Designing a minibinder against acyl-coenzyme A thioesterase THEM4

This site on the thioesterase THEM4 poses a problem of mixed chemistry. A binder must cover a helix face of alanines and leucines while also accommodating the charged side chains and exposed loop backbone around it.

Target sequence: MSEHSLTRQAMEAALRALEQQVQEEQAGTINSWLCPHFESCDPEGRIYTCSFALRKEYANPGGTLHGGLVGVIFDTAMGHLSALYAGGMTPTVTMNISYLRPVPVDGPVLVRSRLDKPGQTINYISAEAFTASAPEKILATASGAYLALRNK

Starting binder, 79 residues: PTEEELLEEAAKTHEEVFRLAQELLKKSPKHAKLVKTIIKALEEEKDGGPDAVYDFVNSGQFRIIVKQLERIKEEVEQQ

Computed backbone of the complex, before any changes:
Amino acid sequence: MSEHSLTRQAMEAALRALEQQVQEEQAGTINSWLCPHFESCDPEGRIYTCSFALRKEYANPGGTLHGGLVGVIFDTAMGHLSALYAGGMTPTVTMNISYLRPVPVDGPVLVRSRLDKPGQTINYISAEAFTASAPEKILATASGAYLALRNK
Amino acid sequence: PTEEELLEEAAKTHEEVFRLAQELLKKSPKHAKLVKTIIKALEEEKDGGPDAVYDFVNSGQFRIIVKQLERIKEEVEQQ
Repeated sequence: MSEHSLTRQAMEAALRALEQQVQEEQAGTINSWLCPHFESCDPEGRIYTCSFALRKEYANPGGTLHGGLVGVIFDTAMGHLSALYAGGMTPTVTMNISYLRPVPVDGPVLVRSRLDKPGQTINYISAEAFTASAPEKILATASGAYLALRNK
Repeated sequence: PTEEELLEEAAKTHEEVFRLAQELLKKSPKHAKLVKTIIKALEEEKDGGPDAVYDFVNSGQFRIIVKQLERIKEEVEQQ
């Protein structure tokens, strides 16, 4: 048996299943307010793009997305991509964020994540945040490592 | 186990999950959109042949799909 890339449809189905699981299990929490919505995926590149509906209540005093909440959306998006390949929950080991431009809260923000190195123990993922109206203007970037241990 | 036995077991598992998804499509209107998406994925992987089915059944994506179908089944059975 050789390993092969799964179809885009299977990848989408699994990511949507993860999104639904979070919505149901965490109703009434920050995760239900900052739930990712599937936009696209690319199994060849191991890329997942999702969107987050933002609200003015998520703003810092300067009127843009609170830096801690930028961390939440990155951790959620990268964590779901990691969980996809691990087949279940993968705890965050580290995450680094670079804040390049203010993230507006008056519309959705997209996060595009890529599994840079698949591993049996650690998944290394990078991501970038942008708006649909200006996808070339990257608002923030992140990189993270996720524990991907499998049961024996 | 031989390669043929592994492929046959994977095909059986895939068929069992496919039948579960079809049942849940009928029994859970709340989840119909997601279950339809899952059914399309199962059909597409089956069209890829026995090796594709084997790789799919042993993938993380398949485990996630099965877990979600089982959660939907639990909801249906508790009503």

All structures and binding outcomes here are computed, not measured.

At the start, binder helices 2 and 4 lie against the target helix that includes Gln9 through Glu25, and binder helix 3 reaches target His4 and Leu6. Each step mutates the incumbent, the best design so far. Target residues are marked as such, and all others belong to the binder.

1. Q: Does binding rise after Glu44Leu and Lys67Ser? A: No, it is predicted to stay about flat. In helix 2, Glu44 rests against target Thr7, whereas leucine meets target Gln9. In helix 4, the short serine gives up the hydrogen bond from Lys67 to the backbone of target Gly87. These changes may be minor or may cancel, and the starting design remains the incumbent.

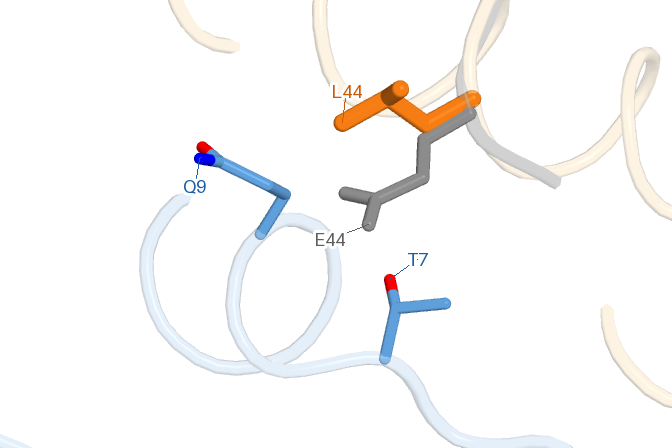
Glu44Leu beside target Thr7 and Gln9, with the old side chain gray, the new one orange and target residues blue. In every panel, a dashed line is a polar contact in that particular model; the text counts only contacts that most of the models share.

2. Q: What are Glu44Ala and Glu75Arg likely to do to binding? A: They are predicted to enhance it. Glu75, in helix 4, sits near the like charge of target Glu24, while arginine forms salt bridges with target Glu24 and Glu25. Ala44 keeps the contact with target Thr7 and adds target Gln9. Turning repulsion into attraction is a plausible cause, though neither mutation is tested alone. Both carry forward.

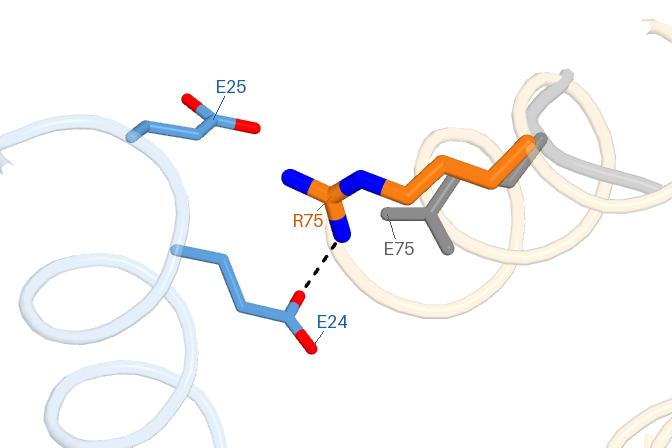
Glu75Arg beside target Glu24 and Glu25.

3. Q: True or false: relative to the incumbent, Ala41Gly and Ala44Gln would favor binding. A: False; they are predicted to disfavor it. Ala41 nestles against target Gln9 and Ala10, which glycine only grazes, while Gln44 retains the contacts with target Thr7 and Gln9. Losing two alanines may loosen the fit or make helix 2 less stable. Neither mutation is kept.

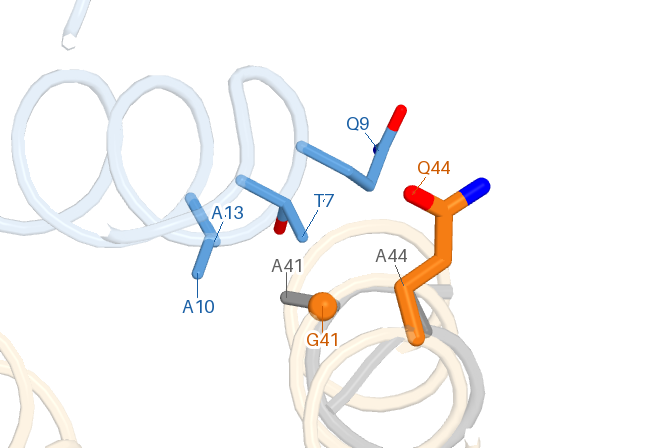
Ala44Gln and Ala41Gly with target Thr7, Gln9, Ala10 and Ala13.

4. Q: What happens to binding when the binder carries Asp51Lys, Phe56Ile and Arg71Gln? A: Predicted binding stays roughly level. Position 51 leaves target His4, and position 56 shifts from target Leu6 and Ala10 to target Ser5. Gln71 lacks arginine's hydrogen bond to target Gln21 and salt bridge with target Glu25, and Glu45 stops hydrogen bonding to target Thr7. The contacts do not explain why these losses cost so little. The incumbent stays.

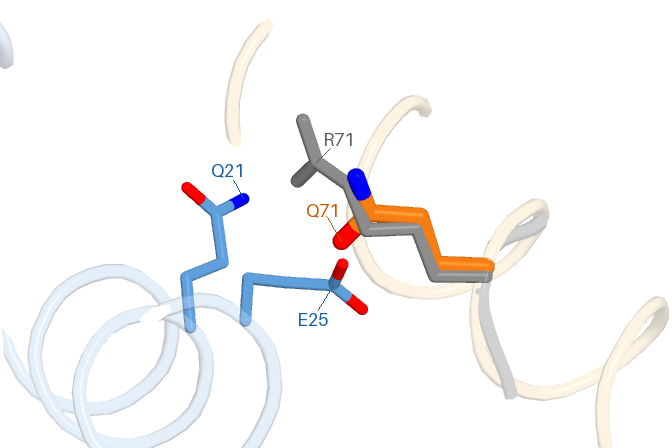
Arg71Gln beside target Gln21 and Glu25.

5. Q: Does binding rise after Ala52Asn and Ile65Tyr? A: No, it is predicted to fall sharply. Ile65 fits against target Ala13 and Ala14. Tyrosine instead covers target Ala14 and Ala17, hydrogen bonding to the former's backbone, while Thr37 loses target Ala13 and His31 its hydrogen bond to target Glu24. Position 52 only brushes target His4 either way, so the bulky ring may be displacing its neighbors. Both mutations are dropped.

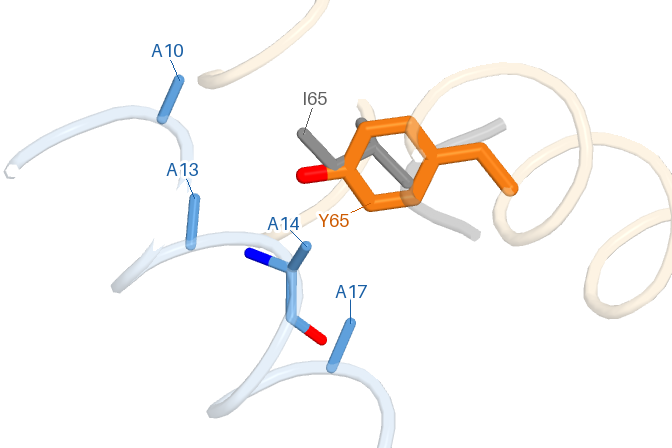
Ile65Tyr with target Ala10, Ala13, Ala14 and Ala17.

6. Q: What are Asp55Glu and Ile64Glu likely to do to binding? A: They are expected to diminish it greatly. Ile64 lies among target Ala14, Leu18, Leu84 and Gly87, and glutamate retains only target Leu18. Glu55 still touches target His4 but loses aspartate's hydrogen bonds to it. A charge in a nonpolar patch is probably costly, although both mutations may contribute. The incumbent stands.

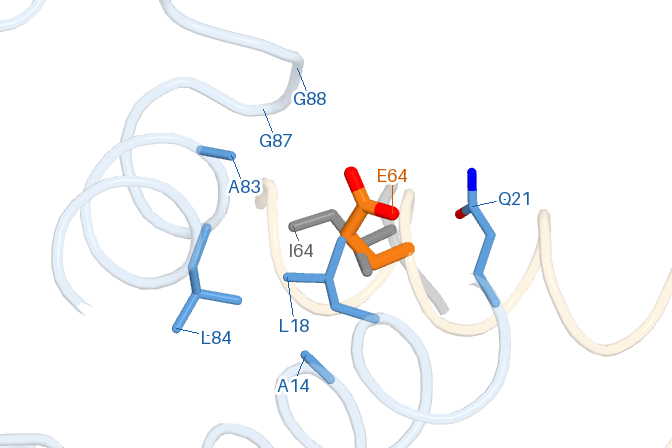
Ile64Glu among target Ala14, Leu18, Leu84, Gly87 and their neighbors.

7. Q: True or false: Thr37Tyr and Arg63Glu would favor binding over the incumbent. A: True, by prediction. Thr37 touches only target Ala13, while tyrosine also spreads over target Glu12 and Arg16 and hydrogen bonds to that arginine. Glu63 stays against target Gly87, giving up a hydrogen bond to the backbone of target Ala86 but removing a positive charge near target Arg150. Broader packing and less repulsion may both help. The pair carries forward.

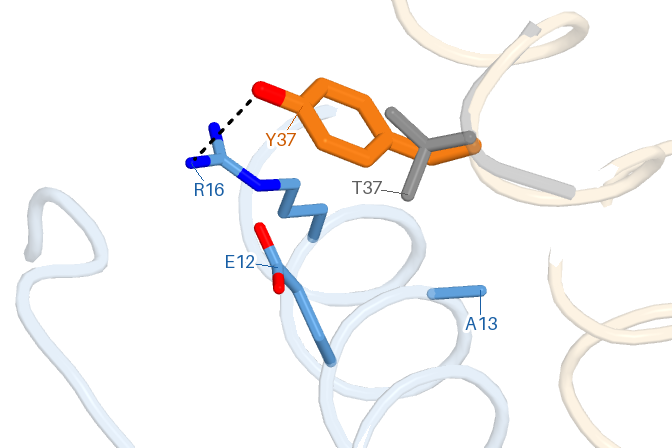
Thr37Tyr beside target Glu12, Ala13 and Arg16.

8. Q: What happens to binding with Leu7Glu, Lys67Arg and Arg75Glu? A: Computed binding stays about level. Position 7 has no lasting target contact, and Arg67 preserves lysine's hydrogen bond to the backbone of target Gly87. Glu75 trades the salt bridge with target Glu24 for a like-charge approach. That this is tolerated cautions against crediting step 2 to Arg75 alone. None is adopted.

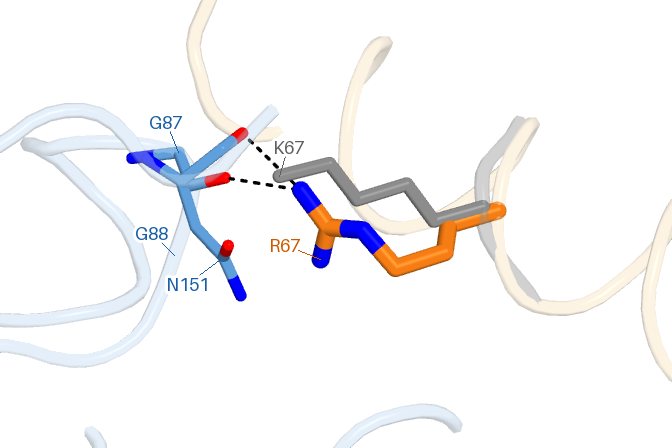
Lys67Arg with target Gly87, Gly88 and Asn151.

9. Q: Does binding rise after Glu3Leu and Asp51Asn? A: No, modelled binding is essentially flat. Position 3, in helix 1, engages the target in neither form, and Asn51 loses only a glancing touch on target His4. Both positions seem peripheral, and the incumbent is unchanged.

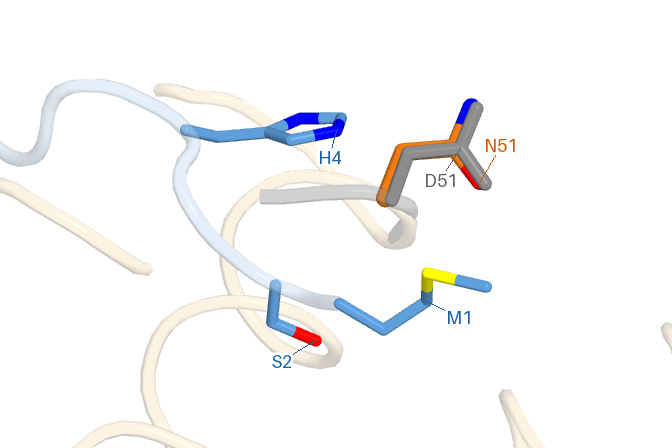
Asp51Asn near target Met1, Ser2 and His4.

10. Q: What are Glu3Phe and Phe56Ile likely to do to binding? A: They are predicted to diminish it severely. Position 3 remains off the interface. Ile56 loses the ring's packing against target Leu6 and Ala10, and Glu45 lets go of target Thr7. That could explain the drop, but Phe56Ile is tolerated in step 4, so its cost apparently depends on the surrounding sequence, or Phe3 does indirect harm. Neither is kept.

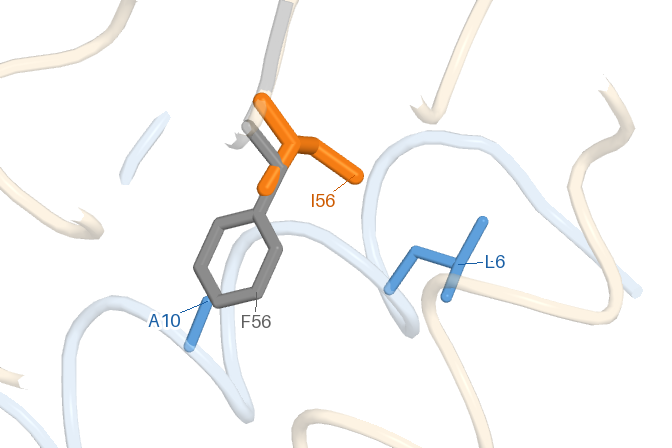
Phe56Ile beside target Leu6 and Ala10.

11. Q: True or false: relative to the incumbent, Lys40Gln and Ile65Phe would favor binding. A: False; they are predicted to disfavor it strongly. Gln40 loses only a faint contact with target Gln9. Phe65 keeps target Ala13 and Ala14 and adds target Ala10, but Tyr37, Ala44 and Glu45 lose target Glu12, Thr7 and Leu6, respectively. As with tyrosine, a ring here may push helix 2 aside. The incumbent stays.

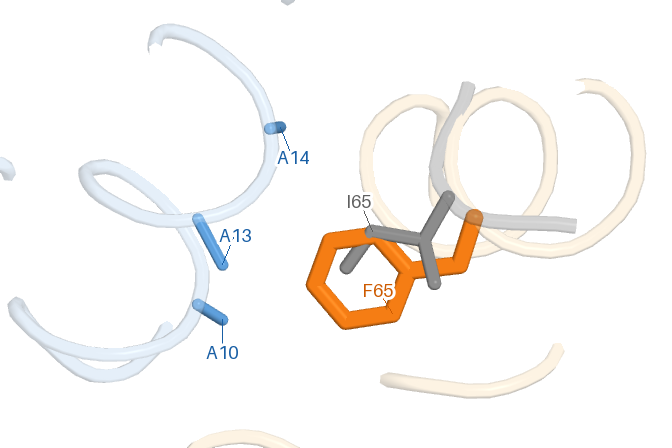
Ile65Phe against target Ala10, Ala13 and Ala14.

12. Q: What happens to binding when the binder carries Tyr37Asp, Asp51Glu and Lys67Arg? A: Predicted binding deteriorates. Asp37 forms a salt bridge with target Arg16, but it sacrifices the ring's broad packing and brings a negative charge near target Glu12. Glu51 loses a marginal contact with target His4, and Arg67 still bonds to target Gly87. Position 37 is the likeliest cause, though it is not isolated. All three are discarded.

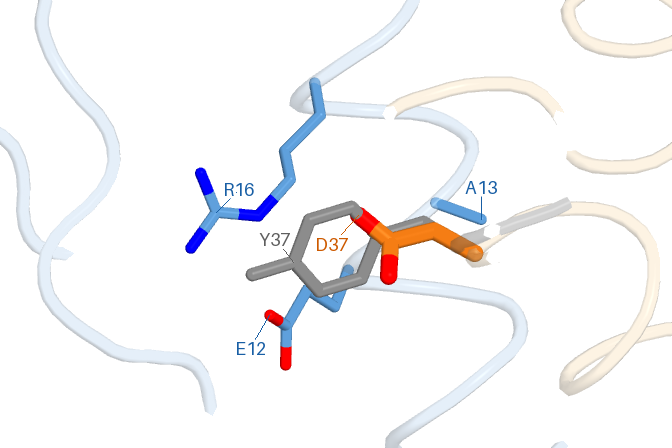
Tyr37Asp beside target Glu12, Ala13 and Arg16.

13. Q: Does binding rise after Tyr54Leu, Asp55Phe and Val57Arg? A: No, it is predicted to fall steeply. In the incumbent, Asp55 leans on target His4, while Tyr54 and Val57 make no consistent target contact. The variant cannot be placed reliably on the target, so its contacts are unknown. Disturbed packing of helix 3 within the binder is one possibility. The incumbent remains.

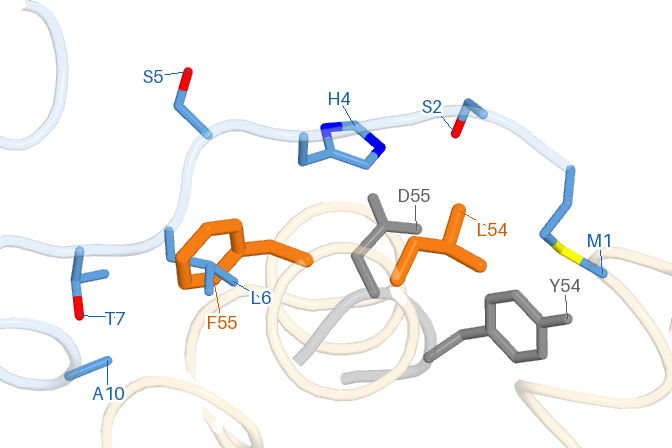
Asp55Phe and Tyr54Leu, with the variant laid onto the earlier design's pose, near target Met1, His4, Leu6 and their neighbors.

14. Q: What are Glu3Tyr, Ala41Asn and Phe56Tyr likely to do to binding? A: They are expected to weaken it greatly. Asn41 adds contact with target Ala13 and a hydrogen bond to the backbone of target Ala10, but Ala44 loses target Thr7 and Gln9. Tyr56 keeps target Ala10 and loses target Leu6, while Tyr3 stays off the interface. Crowding at 41 and a poorer fit at 56 are both plausible. None carries forward.

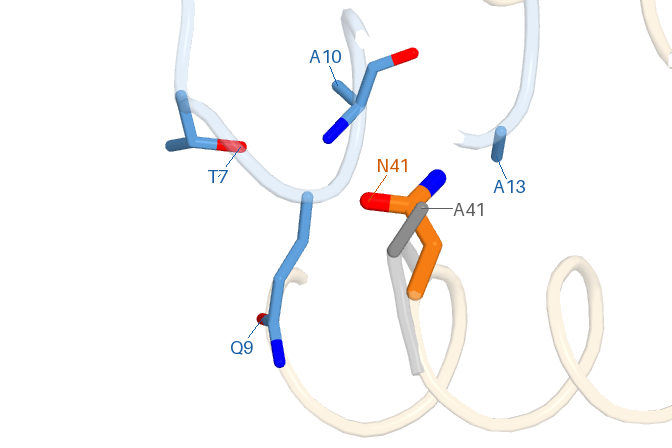
Ala41Asn with target Thr7, Gln9, Ala10 and Ala13.

15. Q: True or false: Leu34Ile and Ala52Glu would favor binding over the incumbent. A: False; predicted binding is largely unaffected. Ile34 keeps leucine's contacts with target Arg16 and Ala17 but misses target Gln20. Position 52, previously without a stable contact, now skims target Leu6 and Thr7. Either aliphatic side chain seems adequate at 34, and the incumbent stays.

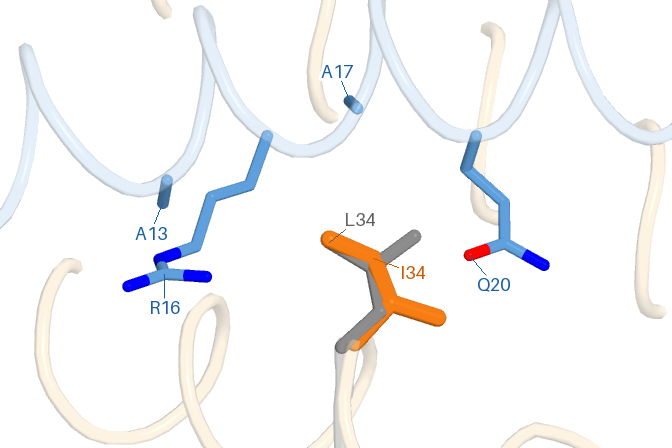
Leu34Ile with target Ala13, Arg16, Ala17 and Gln20.

16. Q: What happens to binding with Ala41Gly, Gln61Ala and Lys67Tyr? A: Predicted binding improves. Tyr67 exchanges lysine's bond to target Gly87 for packing against target Gln21 and Glu25, with a hydrogen bond to the latter. Nearby, Gln68 gains target Gln21 and a hydrogen bond to target Glu24. Ala61 sheds packing against target Ala14 and Leu84 but keeps target Leu6 and the backbone hydrogen bond with target Leu84. Gly41 touches the target more lightly than alanine. The new helix 4 contacts may outweigh the lost packing, and all three mutations carry forward.

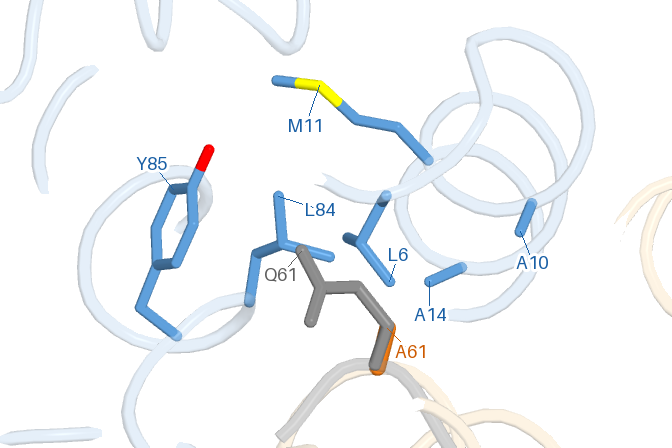
Gln61Ala among target Leu6, Ala14, Leu84 and their neighbors.

17. Q: Does binding rise after Gly41His and Glu63Leu? A: No, computed binding falls sharply. In the incumbent, Gly41 lies close to target Thr7, Gln9 and Ala10, and Glu63 now forms a salt bridge with target Arg150. The variant has no dependable bound structure, so any explanation is tentative: histidine may be too large, and leucine cannot pair with a charge. Both are dropped.

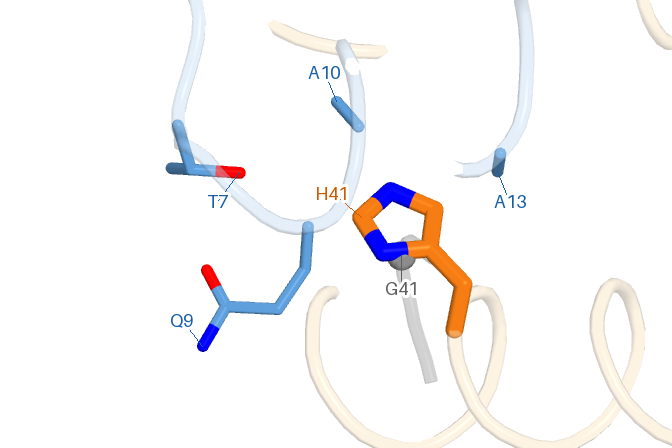
Gly41His with target Thr7, Gln9, Ala10 and Ala13.

18. Q: What are Tyr37Met and Glu63Arg likely to do to binding? A: Little or nothing, by prediction. Met37 loses tyrosine's hydrogen bond to target Arg16 but lies across target Gln9, Glu12 and Ala13. Arg63 forfeits the salt bridge with target Arg150 and only brushes target Ala86, Gly87 and Asn151. Methionine's packing may substitute for the ring's, and the salt bridge appears dispensable here. The incumbent stands.

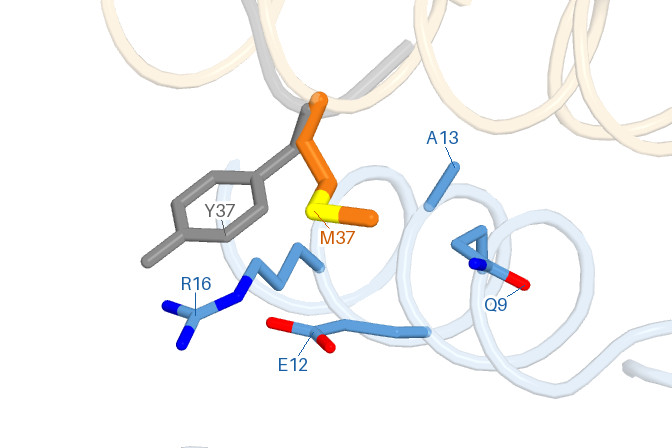
Tyr37Met with target Gln9, Glu12, Ala13 and Arg16.

The best design overall comes from step 16 and is predicted to bind far better than the start, with a confidently modelled interface. It carries Thr37Tyr, Ala41Gly, Glu44Ala, Gln61Ala, Arg63Glu, Lys67Tyr and Glu75Arg.

Final sequence: PTEEELLEEAAKTHEEVFRLAQELLKKSPKHAKLVKYIIKGLEAEKDGGPDAVYDFVNSGAFEIIVYQLERIKERVEQQ

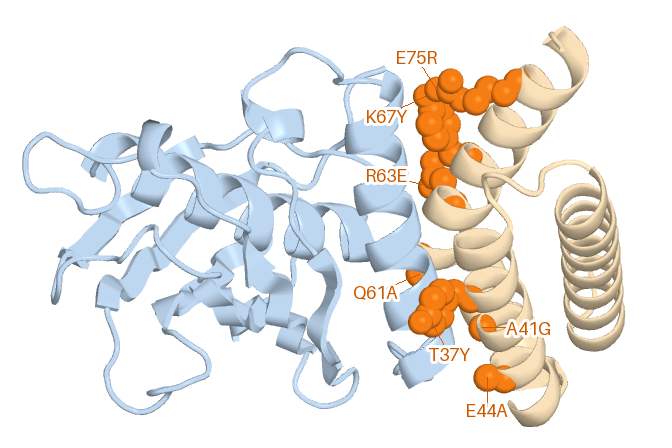
The final complex, with the target pale blue, the binder pale orange and side chains that differ from the start as orange spheres.

The predictions favor a compact nonpolar center, with Ile64 against target Ala14, Leu18 and Leu84, Ile65 over target Ala13 and Ala14, and glycine or alanine at 41. Toward the target's N-terminus, they favor keeping Phe56 on target Leu6 and Ala10, Asp55 beside target His4 and Glu45 hydrogen bonded to target Thr7. Alanine suffices at 44 and 61.

At the rim, they favor side chains with reach: tyrosine or methionine at 37 along target Glu12, and Tyr67 with Gln68 against target Gln21, Glu24 and Glu25. Glu63, Arg71 and Arg75 complement nearby target charges, although each is replaced in some variant at little predicted cost.

The predictions argue against aromatic rings at 65, a negative charge at 64, larger residues at 41, aspartate at 37 and changing 54, 55 and 57 together. Because every step combines mutations, these preferences are inferences, best supported where different variants agree, as at 41 and 65.